# A nanobody against a Shinella DUF6894 protein

The target is a DUF6894 domain-containing protein from Shinella, possibly just one domain of it. Its site combines a helical face, nearby strands and loops bearing charged side chains.

Target sequence: MPKFYFHVRTAFTFHRDLEGSVLATMDMARQQAVAAAREILSHSVARGQTIDGRSFEIVNEDGVILEIISFMSAIRRG

Starting nanobody: QVQLVESGGGLVQVGGSLRLSCVVSGSISFIYIIGWYRQAPGKRREMVADIDIFGDADYAGSVKGRFTISRDNAKKTSYLQMNNVKPEDTGVYYCRLTRYGSYWGQGTQVTVSS

This is the structural model for those sequences.
């Protein structure tokens, strides 16, 4: 099964996912990233923080960026 | 197979300090939000503090200024520094993490003696 890495980018920082997650499909990886982004956003909004410019980078084992999901795009996208 | 193991609980005198630890182990790449909750007998489990992956923390009003949450992402560990403890801080303290759902530890007892 393929392995996906969920790196988190902000305006000032880059948080690398060193362990990765083994998931059956890209759709599952996307759903995981969207769910995580929504949870982080909910937590940040409760504290009154600005969260613009944050995104997940979904990357495969070869280091290829498969998709970039901005945290803002995860809100109300479905 | 994600496990959360709380430690550092015990008996502490009113006005004293105690440091709780929560170690996360198992197949988990990130801990997006980690938090501490507590439950006294006969009461609801309540949020004490939480901290996101960016280091931004939030506190229940009853502990603000007395407790400090921190995390070490490399060790997958969260700490709750409890200062100036009060009798109402008595309870079982649970670690909770959020990463596509919620995971809970088994808890560690804190008893504040008068």
């Amino acid at each position: 099964m393929p392995k996906f890495y969920f790196h988190v980018r902000t305006a000032f920082t880059f948080h690398r996912d060193l362990e990765g997650s083994v998931l059956a499909t890209m759709d599952m990886a996307r759903q995981q990233a969207v769910a995580a982004a929504r949870e982080i956003l909910s937590h940040s909004v409760a504290r009154g923080q600005t969260i613009d410019g944050r995104s997940f980078e979904i990357v495969n084992e070869d280091g290829v960026i498969l998709e970039i999901i901005s945290f803002m795009s995860a809100i109300r996208r479905g | 197979q994600v496990q959360l193991v709380e430690s550092g609980g015990g008996l502490v005198q009113v006005g004293g300090s105690l440091r709780l630890s929560c170690v996360v182990s198992g197949s988990i790449s990130f801990i997006y939000i980690i938090g501490w909750y507590r439950q006294a007998p006969g009461k609801r489990r309540e949020m004490v503090a939480d901290i996101d992956i960016f280091g931004d923390a939030d506190y229940a009003g009853s502990v603000k200024g007395r407790f400090t949450i921190s995390r070490d992402n490399a060790k997958k560990t969260s700490y709750l520094q409890m200062n100036n403890v009060k009798p109402e801080d008595t309870g079982v303290y649970y670690c909770r993490l959020t990463r596509y759902g919620s995971y809970w530890g088994q808890g560690t007892q804190v008893t504040v003696s008068s």

All structures and outcomes here are computed; none is measured. Numbering runs sequentially along each chain rather than by an antibody scheme, and swapped residues always belong to the binder.

## Round 1: D56N, T98W, Y100L

In CDR2, D56 touches target Q49 and forms a salt bridge with target R54; in CDR3, T98 and Y100 rest on target E39 and Q32. The variant comes out about level with the start in the prediction and is set aside. Its placement is uncertain, so contacts cannot explain the tie.

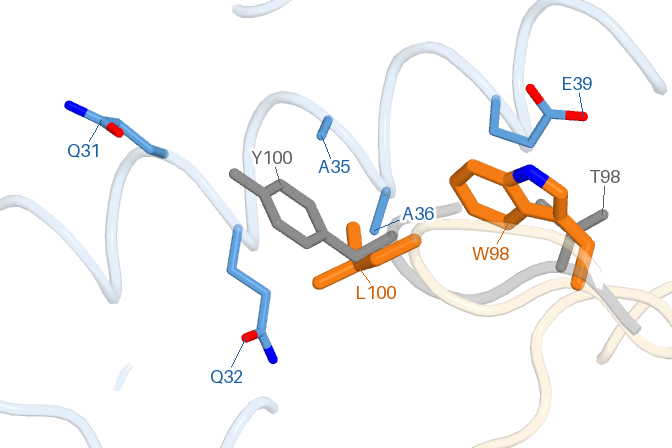
Y100L and T98W near target Q32, A36 and E39, with old side chains gray, new ones orange and target residues blue. Each close-up shows one of several predicted models, with close polar atoms joined by dashes; the text goes by what most predictions agree on, which may be fewer bonds.

## Round 2: A57V

A57 in CDR2 has no lasting contact with the target. Predicted binding is essentially unchanged, and alanine stays. The larger valine variant cannot be positioned reliably.

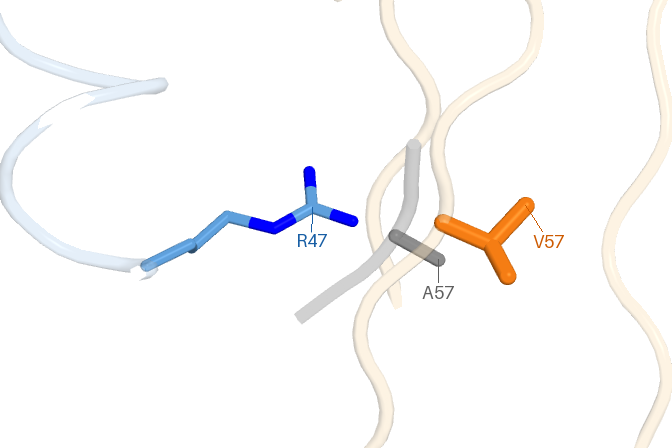
A57V with target R47.

## Round 3: I28Y, D52H

I28 in CDR1 grazes target E19, while D52 brushes target S44 and Q49. The pair comes out behind in the prediction. No dependable pose emerges, though bulkier rings may fit poorly here.

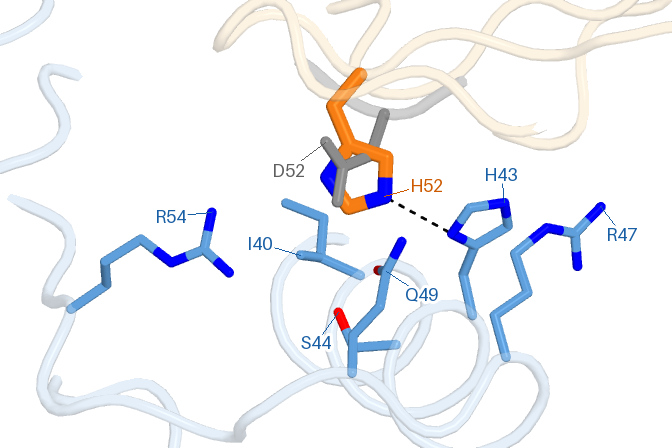
D52H with target S44, Q49 and R54.

## Round 4: Y32E, D56S

Y32 in CDR1 lies against target A36, I40 and F56, and D56 pairs with target R54. This variant is a poorer predicted binder. Its pose is unresolved; a carboxylate on that nonpolar patch and a missing salt bridge are both plausible costs.

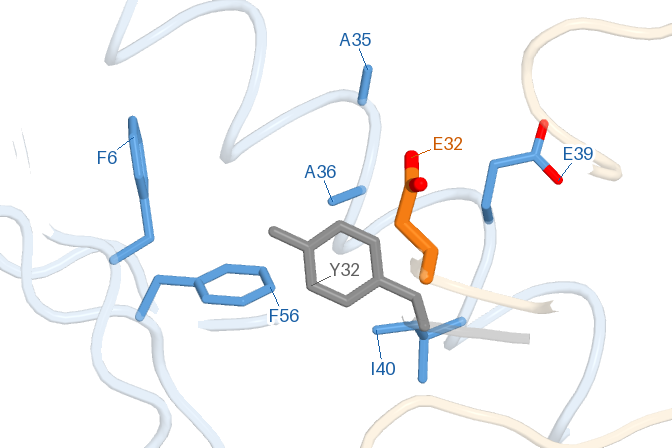
Y32E with target A36, I40 and F56.

## Round 5: S29D

S29 in CDR1 sits against target E19. The swap falls behind in the prediction. The model settles on no clear arrangement, but repulsion from target D17 and E19 is a reasonable guess.

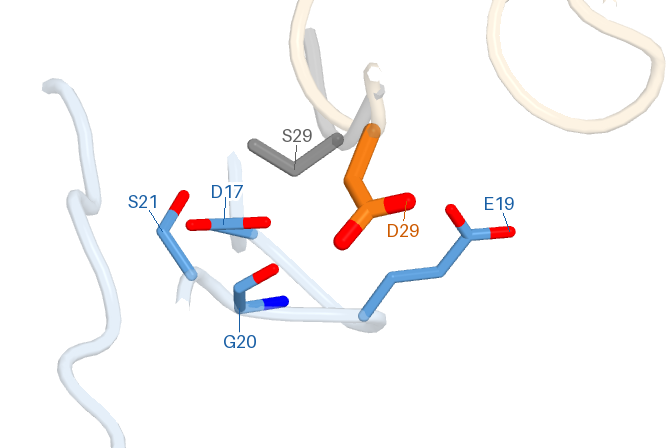
S29D with target D17 and E19.

## Round 6: F30M, Y32K

F30 in CDR1 covers target V8, H15, R16 and D17, and Y32 covers the nonpolar patch. The prediction is roughly a draw, so the start remains the best design so far.

The pose shifts, leaving M30 and K32 only glancing contacts with target D17 and E39. Binder D50 loses its salt bridge to target R47, and CDR3 loses packing. New hydrogen bonds from binder S29 to target D17 and S21 may compensate.

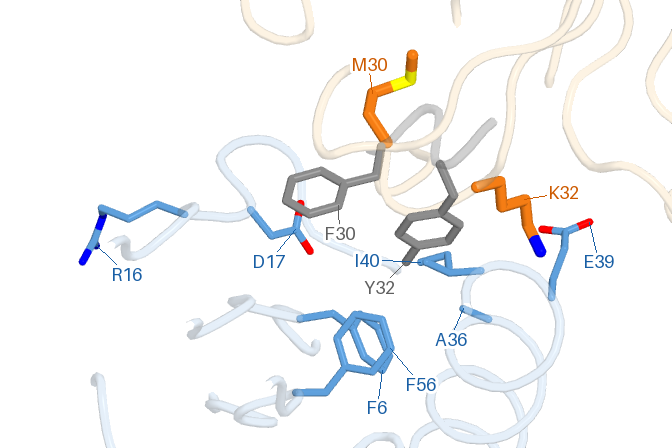
F30M and Y32K with target D17, E39, I40 and F56.

## Round 7: F30L

This swap alone replaces the ring lying across target V8 and H15 through D17. The result is a better predicted binder, and F30L is carried forward. Leucine keeps those contacts except V8. Its compact, branched shape may suit the loop, although the contacts show no obvious gain.

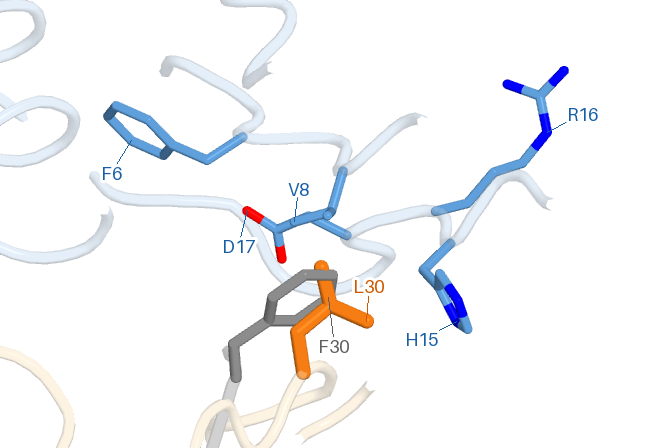
F30L with target V8, H15, R16 and D17.

## Round 8: I33N, D50S, F54L

I33 touches target E39 and H43, D50 hydrogen-bonds to that histidine, and F54 nestles among target V8, T10, I40, R54 and F71. The variant comes out far behind in the prediction. No trustworthy pose remains; weakening several attachments together may be too much.

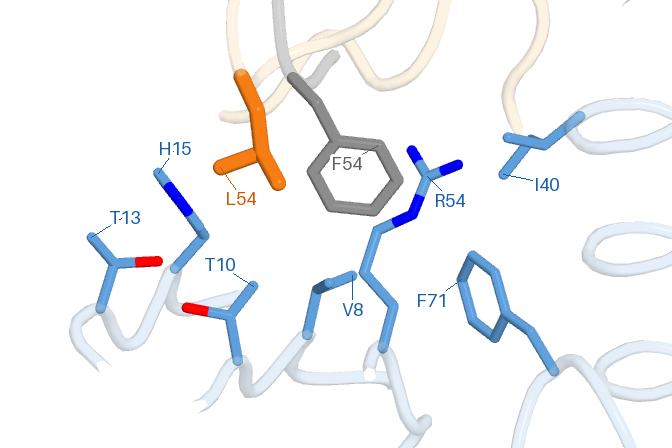
F54L with target V8, T10, I40, R54 and F71.

## Round 9: I53L, Y100F

I53 in CDR2 leans on target H15, and Y100 on target Q32. Together the swaps come out ahead in the prediction and join the best design so far.

L53 retains the histidine contact, while F100 reaches target F6 and A36 as well as Q32. Without its hydroxyl, the ring may settle more easily against nonpolar neighbours. Binder S29 also gains hydrogen bonds to target E19, and neither swap can be credited alone.

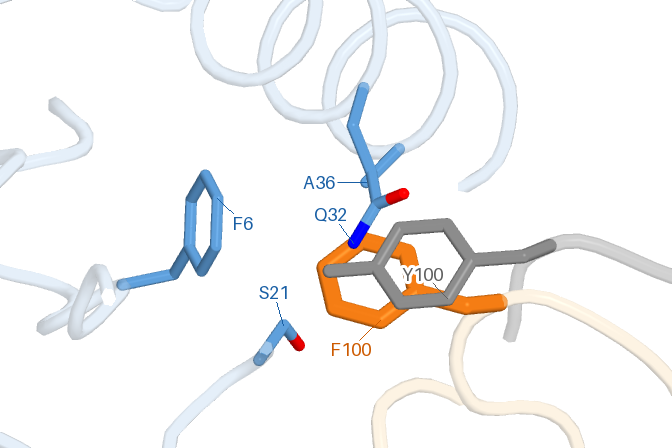
Y100F with target F6, Q32 and A36.

## Round 10: D56Q, D58F, R99S

D56 touches target Q49 and pairs with target R54, D58 lies against target R47, and R99 in CDR3 now forms a salt bridge with target D17. This is a far better predicted binder, and all three swaps are kept.

Q56 gives up its salt bridge but hydrogen-bonds to target T50, including its backbone. F58 rests on target R47, where an aromatic face could suit the positive charge. S99 makes no stable contact, perhaps freeing target D17 for its new hydrogen bond with binder S29. Binder S27 now bonds to target E19, and binder L30 reaches target V8. Each swap's share is unknown.

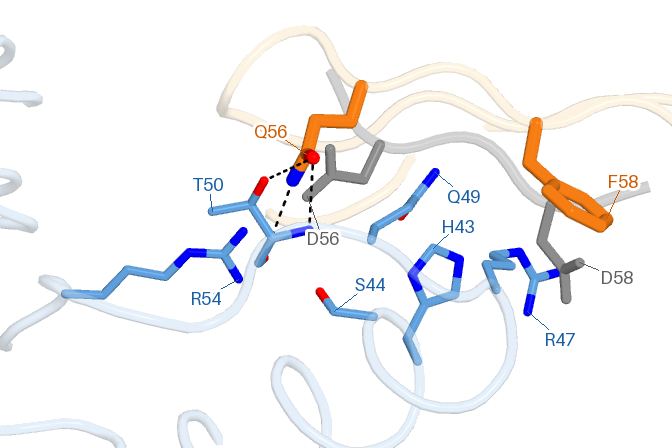
D56Q and D58F with target R47, Q49, T50 and R54.

## Round 11: S29N, L53H

S29 hydrogen-bonds to target D17, and L53 lies on target V8 and H15. The prediction puts this pair far behind the best design so far. With the pose in doubt, one can only suspect that asparagine crowds the loop or that histidine is too polar beside valine.

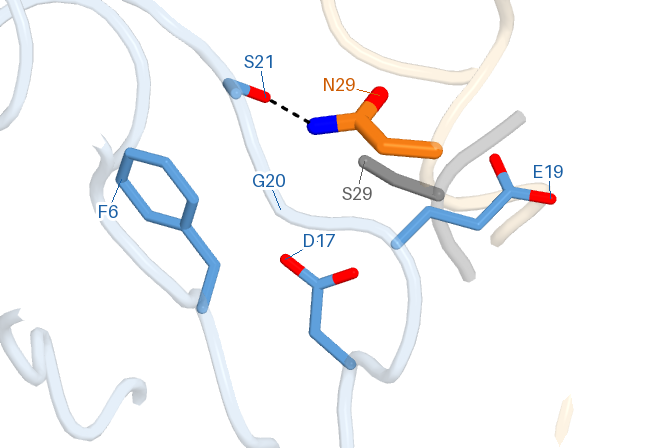
S29N with target D17 and E19.

## Round 12: L30T, Q56L

L30 spans target V8 and H15 through D17, while Q56 bonds to target T50. The swaps give a poorer predicted binder. T30 touches only target H15, and L56 only target Q49. Threonine probably lacks the reach, and leucine's side chain cannot hydrogen-bond.

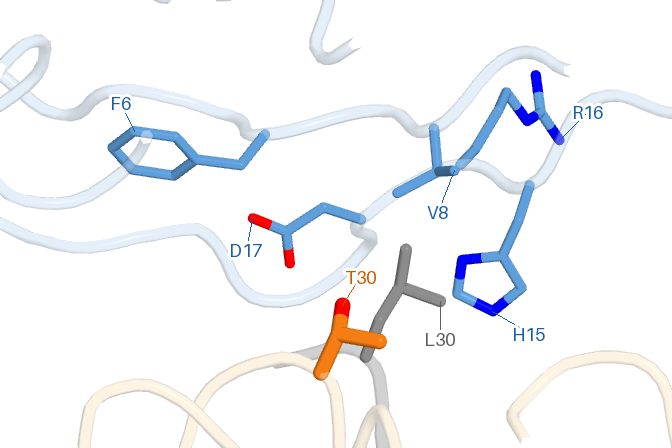
L30T with target V8, H15, R16 and D17.

## Round 13: R96K

R96 in CDR3 makes no regular target contact. The variant is level in the prediction and is not adopted. Lysine preserves the charge and likewise stays off the target, which may explain the tie.

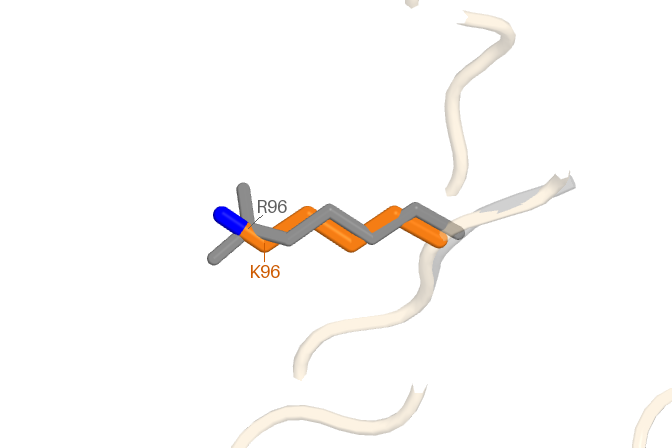
R96K, with no target residue close enough to draw.

## Round 14: S27Y

S27 in CDR1 touches and hydrogen-bonds to target E19. The variant comes out behind in the prediction. Tyrosine still touches E19 but bonds to target K3 instead, and binder Q56 loses some of its hold on target T50. The ring may nudge the whole nanobody.

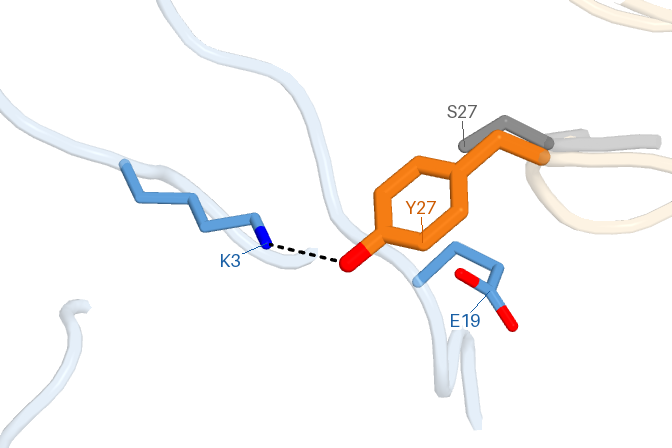
S27Y with target K3 and E19.

## Round 15: L30P, A57I, F58M

L30 covers target V8 and H15 through D17, A57 skims target Q49, and F58 rests on target R47. The combination is a far poorer predicted binder.

P30 retains only target D17, I57 has no consistent partner, and M58 stays on target R47. Binder S27 and Q56 lose their hydrogen bonds, which a new salt bridge from binder K76 to target E19 apparently cannot offset. Proline may distort CDR1, though it is not tested alone.

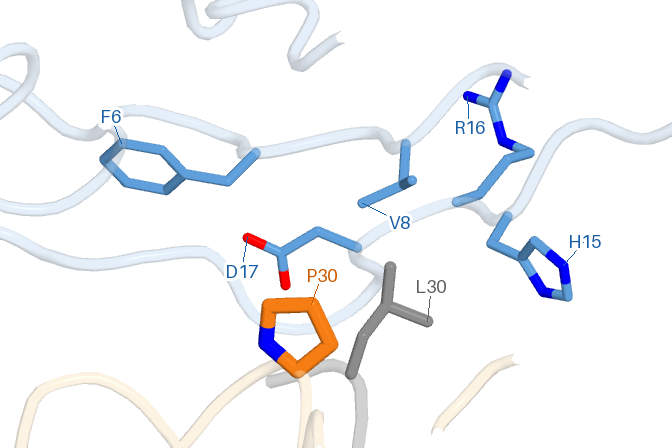
L30P with target V8, H15, R16 and D17.

## Round 16: D50T, L53R, F58R

D50 hydrogen-bonds to target H43 and pairs with target R47, which F58 also touches; L53 contacts target V8 and H15. The variant lands far behind in the prediction. It has no reliable pose, but removing an acid and adding arginines plausibly creates repulsion near target R47.

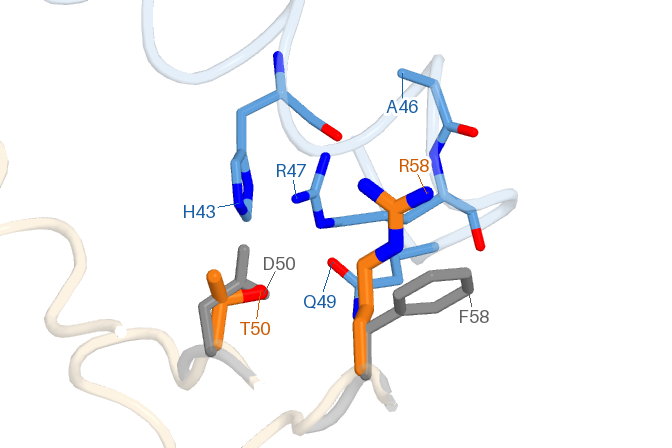
D50T and F58R, laid onto the earlier design's pose, with target H43 and R47.

## The resulting design

The best design overall comes from round 10 and carries F30L, I53L, D56Q, D58F, R99S and Y100F. It is a far better predicted binder than the start, with a confidently modelled interface.

Final sequence: QVQLVESGGGLVQVGGSLRLSCVVSGSISLIYIIGWYRQAPGKRREMVADIDLFGQAFYAGSVKGRFTISRDNAKKTSYLQMNNVKPEDTGVYYCRLTSFGSYWGQGTQVTVSS

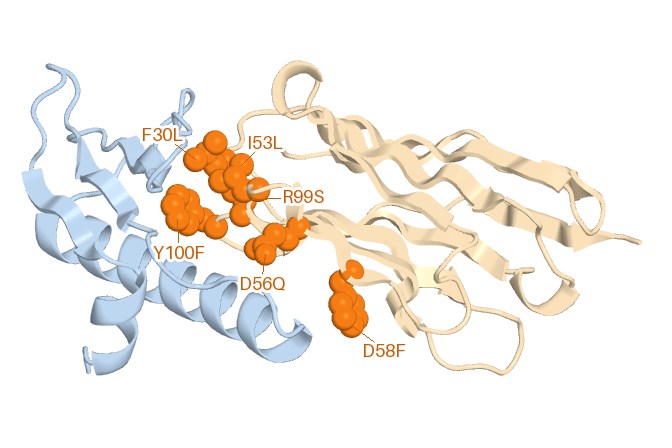
The final complex, with the target pale blue, the binder pale orange and side chains that differ from the start as orange spheres.

## What this target wants

The predictions favor a hydrophobic centre: leucines at binder 30 and 53 and phenylalanine at 54 around target V8 and H15, tyrosine at binder 32 on target A36, I40 and F56, and phenylalanine at binder 100 beside target F6.

Around it, they favor serines at binder 27 and 29 for target E19 and D17, and glutamine at binder 56 for target T50. Aspartate at binder 50 and phenylalanine at 58 meet target R47, while aspartate at binder 52 pairs with target R54.

They disfavor bulk at binder 27, an acid at 29, threonine or proline at 30, polar replacements at 53 and positive charge facing target R47. Only the first two warnings rest on single swaps; the others are inferred from combinations.